# Reshaping an antibody against a LuxR-type helix-turn-helix domain

The starting design is an antibody Fv modelled against an HTH luxR-type domain-containing protein from Actinomycetota, possibly just one domain of it. All structures and outcomes here are model predictions, untested by experiment.

Target: MLERGVPHPTSSQRQQEIRKAFDALTPRQREICALISEGLINEEIANQLTVEPASVKRAVTRILATLGLRNRTQIAIGWFKAGM

Starting design: VH: EVQLQESGPSLVKPSQTLSLTCSVTGDSITSYSISWIRKFPGNKLEYMGYIAIDGATYYHPSLKSRISITRDTSKNQHYLQLSSVTTEDTATYYCANGDLEYWGEGTLVTVSA VL: DIVLTQSPATLSVTPGDSVSLSCRASQSVKDDLHWYQQKSHESPRLLIKYASELHSGIPSRFSGSGSGTDFTLSINSVETEDFGMYFCQQSFSQTPTFGGGTKLEIK

Antibody residues are marked heavy or light and numbered sequentially along each chain; unmarked residues are the target's.

The heavy chain meets a helix bearing P27, R28 and E31. Heavy Y50 packs against P27 and hydrogen-bonds to R28 and E31, while heavy D99 forms a salt bridge with R28. The light chain faces helical arginines R58 and R62 with the acidic light D31, D32 and E53. Each design is compared with the incumbent, the best so far.

## Heavy I29H, heavy D54T and light K30L

What do these swaps in CDR-H1, CDR-H2 and CDR-L1 do?

Result: Predicted affinity increases greatly, and all three are kept. Heavy I29 had no stable contact, whereas histidine hydrogen-bonds to the N47 backbone and packs against Q48. Light L30 still rests on R62 but lacks lysine's positive charge, plausibly relieving repulsion. Heavy T54 only grazes A34. These gains apparently outweigh losing heavy Y32's packing on T50 and light K49's salt bridge with E52.

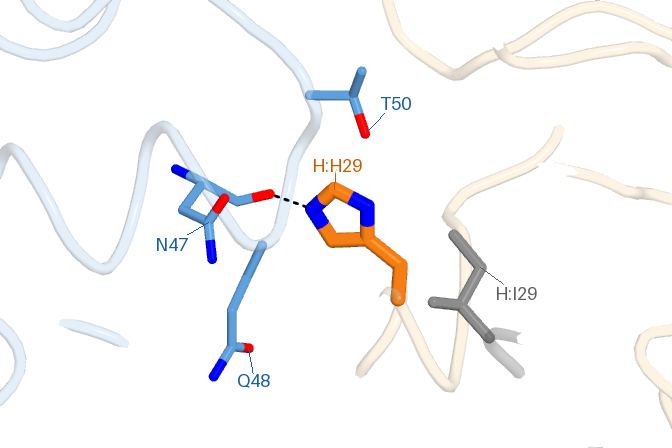
Heavy I29H near N47, Q48 and T50, with the old side chain gray, the new one orange and target residues blue. Throughout, dashed lines are the polar contacts of just the one model drawn; the text goes by what most predictions agree on, which may be fewer bonds.

## Heavy Y50R and heavy T54M

How does CDR-H2 take an arginine and a methionine?

Result: The calculation strongly disfavors the pair. No reliable pose emerges, so the reason is a guess: arginine would replace the tyrosine that engages P27, R28 and E31, putting a positive charge beside R28. Methionine's role is unknown.

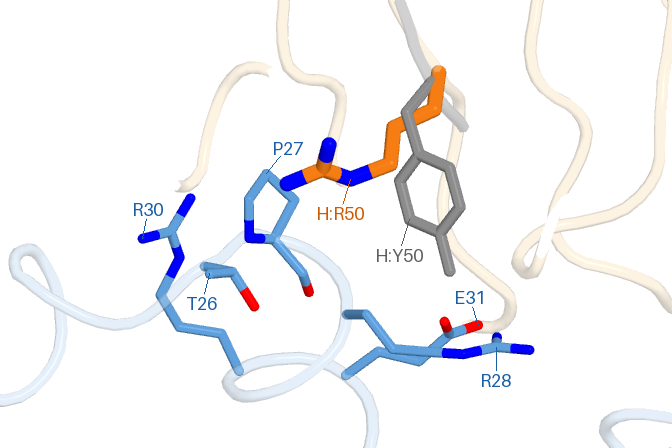
Heavy Y50R laid onto the earlier pose, near P27, R28 and E31.

## Light D31I and light F92H

What follows from changing CDR-L1 and CDR-L3 together?

Result: Binding is predicted to be severely impaired. The model cannot place this variant with confidence. Isoleucine cannot reproduce light D31's salt bridges with R58 and R62, a likelier cause than replacing light F92, which only brushed T26 and R62.

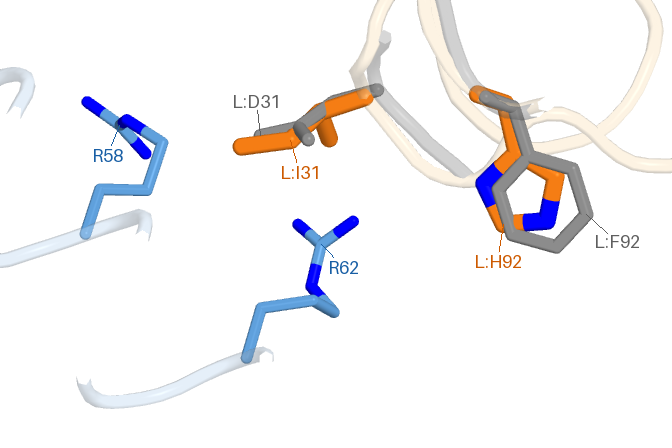
Light D31I and light F92H beside R58 and R62.

## Heavy I53T and heavy E101D

How do smaller side chains fare in CDR-H2 and CDR-H3?

Result: Predicted affinity decreases sharply. Heavy T53 keeps the backbone hydrogen bond to E31 and adds another, but loses isoleucine's packing against L35, Q48 and L49. That largely nonpolar patch probably needs a hydrophobic partner. Heavy 101 makes only glancing contact either way.

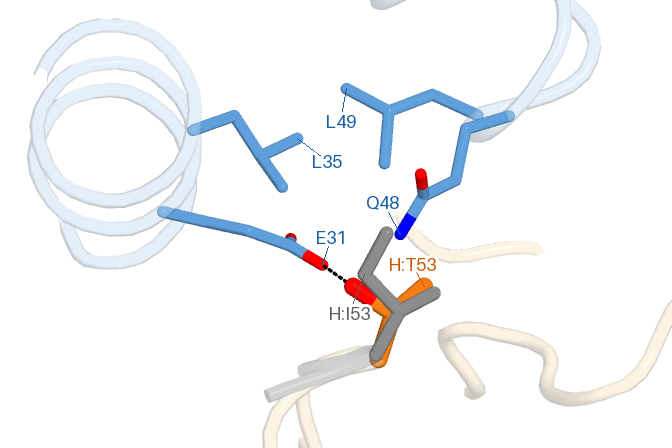
Heavy I53T among E31, L35, Q48 and L49.

## Light L30D, light Y50E and light S93T

What happens with two more acids and a threonine in the light chain?

Result: This design is heavily disfavored by the calculation. Its pose is uncertain. Light L30 and light Y50 lay against R62 and R58, and the acids may give up that packing while crowding an already negative surface. Light S93 scarcely reached T26.

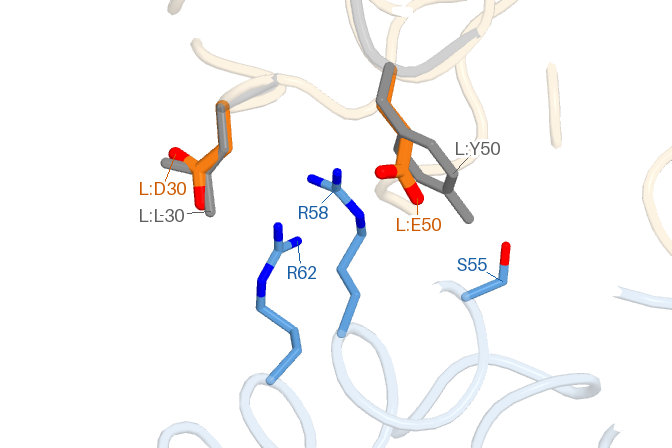
Light Y50E and light L30D laid onto the earlier pose, near S55, R58 and R62.

## Heavy A56L and light S91D

What do a leucine in CDR-H2 and an aspartate in CDR-L3 bring?

Result: The pair is predicted to improve binding and joins the incumbent. Leucine reaches W79, which alanine did not, and this hydrophobic contact is a plausible source of the gain. Light D91 merely skims T26 and Q29. Elsewhere, heavy S33 bonds to E31, heavy Y58 packs on R30 and light F92 settles against R62, while heavy H29 and light Q94 shed some hydrogen bonds to the target backbone.

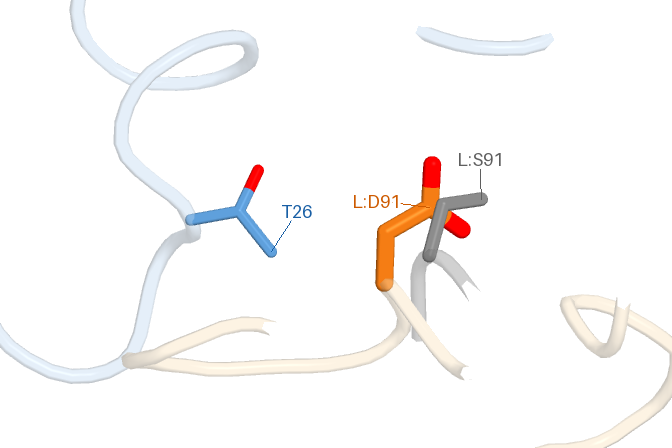
Light S91D beside T26.

## Heavy T54Y and light Q94F

How do aromatic rings fare in CDR-H2 and CDR-L3?

Result: Predicted affinity falls steeply, and no dependable pose is found. In the incumbent, heavy T54 sits against L35, and light Q94 lies on A24 with a hydrogen bond between their backbones. Either ring might be too bulky for such close quarters.

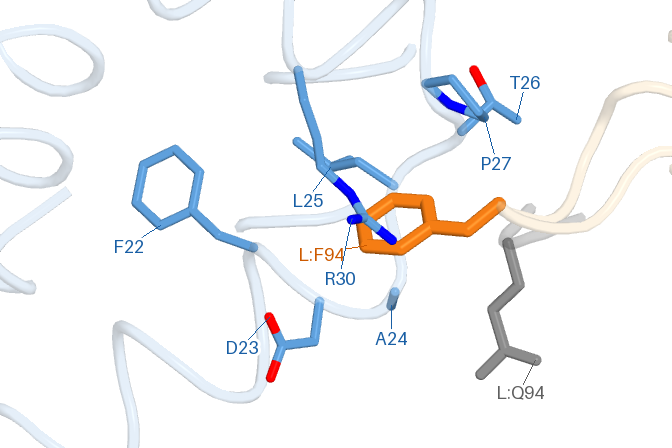
Light Q94F laid onto the earlier pose, near A24, L25, T26 and P27.

## Heavy S33N and heavy L56F

What comes of enlarging these CDR-H1 and CDR-H2 residues?

Result: The swaps are predicted to impair binding greatly. Without a trustworthy pose, the cause stays open. Asparagine may not fit where heavy S33 hydrogen-bonds to E31, or a rigid phenylalanine may meet W79 less well than leucine does.

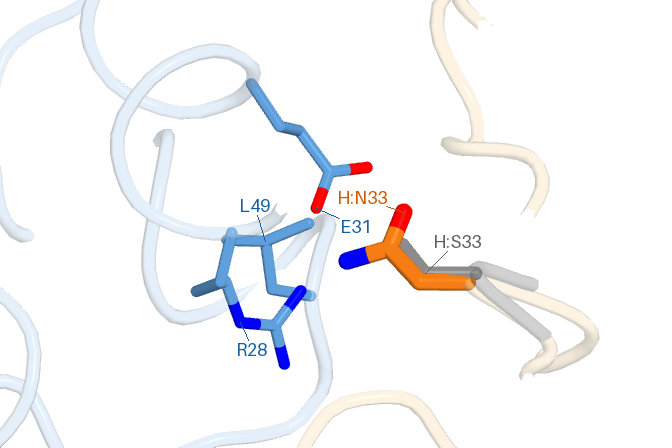
Heavy S33N laid onto the earlier pose, near R28, E31 and L49.

## Heavy S31K and heavy E101D

What does a lysine in CDR-H1 do alongside an aspartate in CDR-H3?

Result: The calculation favors this design, and both swaps carry forward. The contacts do not explain it: heavy S31 only brushed Q48, and neither new residue holds a stable contact. Heavy E101D appearing here does suggest that heavy I53T drove the earlier loss.

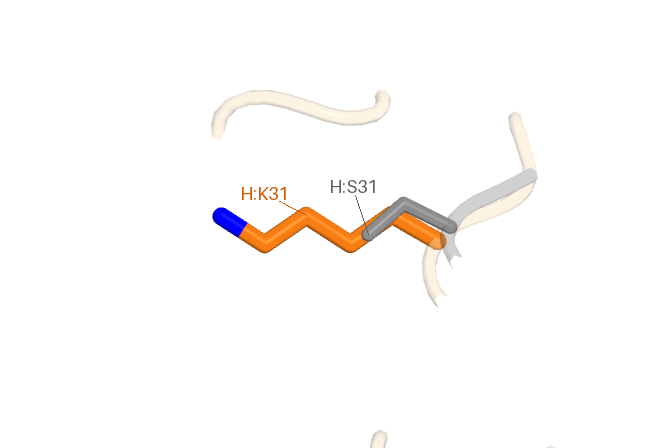
Heavy S31K, with no target residue near enough to be drawn.

## Heavy Y50F and light L30E

What if CDR-H2 loses a hydroxyl and CDR-L1 gains an acid?

Result: A large decrease in affinity is predicted. Heavy F50 still packs against P27 and E31, but loses its contact with R28 and the hydrogen bond to E31, suggesting that the hydroxyl matters. Light E30 gains a salt bridge with R62, which does not rescue the design.

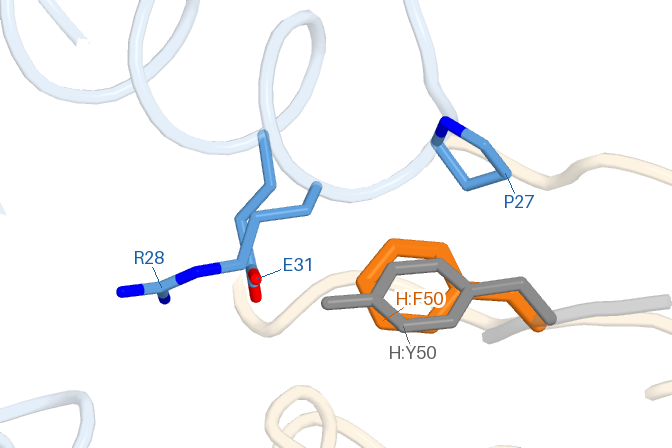
Heavy Y50F beside P27, R28 and E31.

## Light D91N and light F92L

How does CDR-L3 respond to these neighboring swaps?

Result: They are predicted to impair binding substantially. Light L92 still packs on R62 and adds a backbone hydrogen bond to Q29, while light N91 stays as peripheral as the aspartate. However, light D31 loses its salt bridge with R58, so the damage may be indirect.

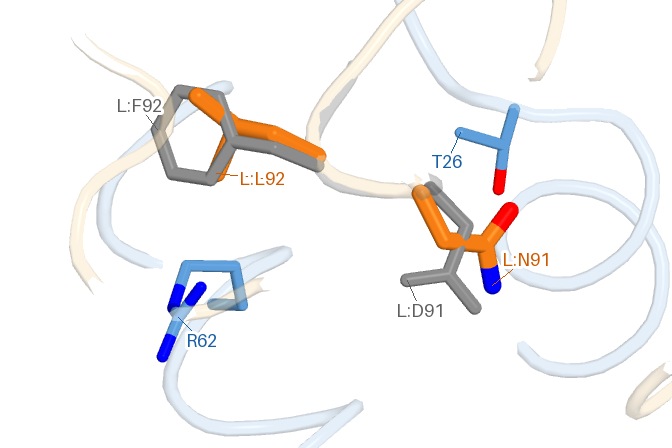
Light F92L and light D91N near T26 and R62.

## Heavy Y58F and light F92L

What if the CDR-L3 leucine comes with a CDR-H2 phenylalanine instead?

Result: Predicted affinity decreases. Heavy F58 packs on P27 and R30 as tyrosine did. Light L92 again bonds to Q29 through its backbone, but this time loses R62. Since both designs carrying it fall behind, an aromatic ring may suit this position better, though the swap is never tried alone.

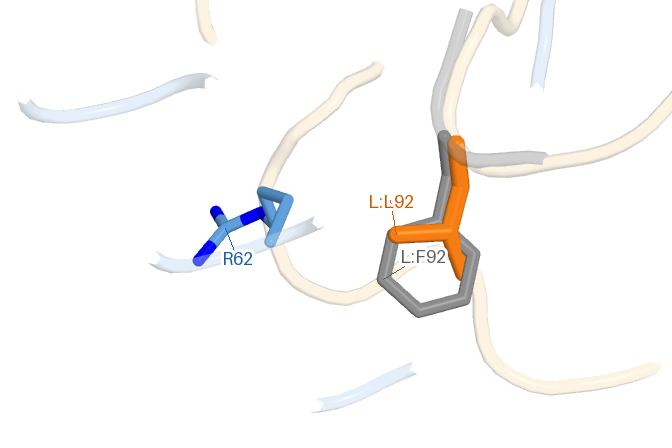
Light F92L beside R62.

## Heavy D99W and light Y50D

What does an acid-to-aromatic swap in CDR-H3 do with the opposite swap in CDR-L2?

Result: The combination is strongly disfavored by the calculation. Tryptophan packs widely, against R28, I32, L49, V51, S55 and V56, but forfeits the salt bridge with R28. Heavy Y50 also loses its hydrogen bonds to R28 and E31, and heavy I53 leaves L35. New contacts, including light D50's salt bridge with R58, apparently cannot repay this disruption.

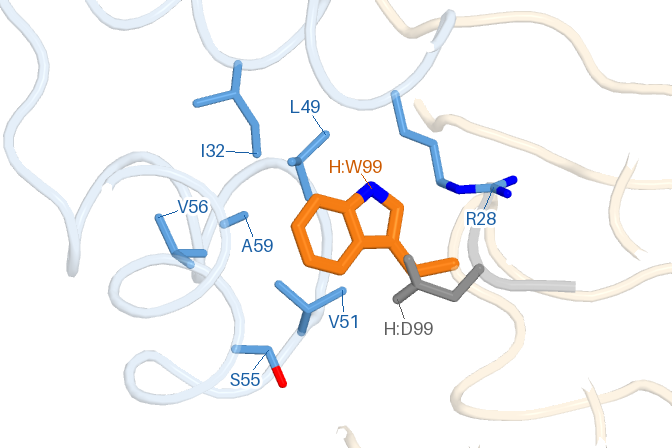
Heavy D99W among R28, I32, L49, V51, S55 and V56.

## Heavy Y58S and light S93R

How do a smaller residue in CDR-H2 and a longer one in CDR-L3 fare?

Result: Predicted affinity increases, making this the incumbent. Heavy S58 keeps contact with P27 and hydrogen-bonds to R30, against which heavy L56 now packs. Light S93 only grazed A24 and T26, whereas the long arginine reaches T66 with a hydrogen bond. Either new bond could contribute.

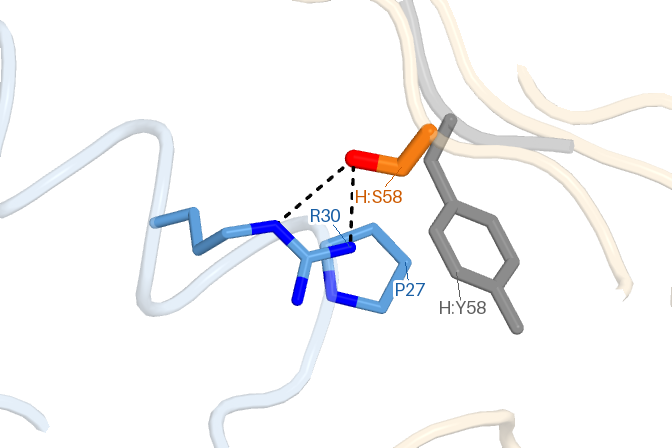
Heavy Y58S beside P27 and R30.

## Heavy H29K and light R93S

What happens with lysine in CDR-H1 and serine restored in CDR-L3?

Result: Binding is predicted to weaken markedly. Heavy H29 hydrogen-bonds to T50 in the incumbent, but lysine finds no lasting partner. Light S93 cannot reach T66, and heavy Y50 stops packing on R28. The loss is probably shared, since serine alone was present in earlier incumbents, but the swaps are not separated.

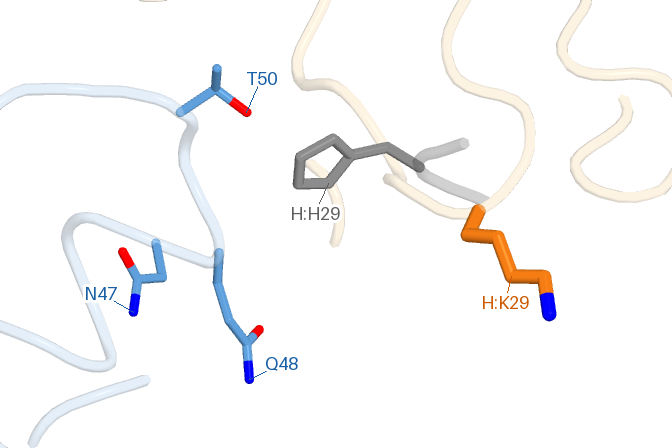
Heavy H29K near N47, Q48 and T50.

## The resulting design

The overall best carries heavy I29H, S31K, D54T, A56L, Y58S and E101D, with light K30L, S91D and S93R. Its predicted binding is far better than the start's, and its interface is modelled with confidence.

Final design: VH: EVQLQESGPSLVKPSQTLSLTCSVTGDSHTKYSISWIRKFPGNKLEYMGYIAITGLTSYHPSLKSRISITRDTSKNQHYLQLSSVTTEDTATYYCANGDLDYWGEGTLVTVSA VL: DIVLTQSPATLSVTPGDSVSLSCRASQSVLDDLHWYQQKSHESPRLLIKYASELHSGIPSRFSGSGSGTDFTLSINSVETEDFGMYFCQQDFRQTPTFGGGTKLEIK

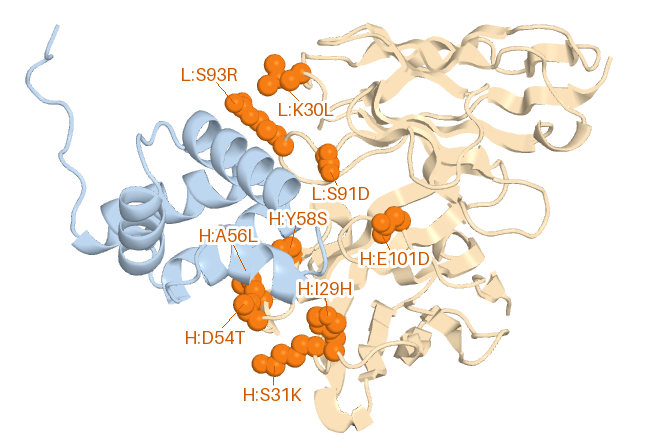
The final complex, with the target pale blue, the antibody pale orange and changed side chains as orange spheres.

## What this target wants

Because swaps always come in groups, preferences at single positions are inferences.

Around P27, R28 and E31, the predictions favor tyrosine at heavy 50, aspartate at heavy 99 and a small hydrogen-bonding serine at heavy 33. Nearby, they favor hydrophobic side chains: heavy I53 against L35 and L49, and heavy L56 against W79, with a compact threonine at heavy 54.

For R58 and R62, they favor the acids light D31, D32 and E53, flanked by uncharged packing from light L30, Y50 and F92. At the edges, they favor polar groups that reach a partner: heavy H29 to T50, heavy S58 to R30 and light R93 to T66.

The calculations disfavor designs that remove the salt bridges of heavy D99 or light D31, put acids at light 30 or 50, or add bulk at heavy 33, heavy 54 or light 94. A new contact is not enough when established ones are lost.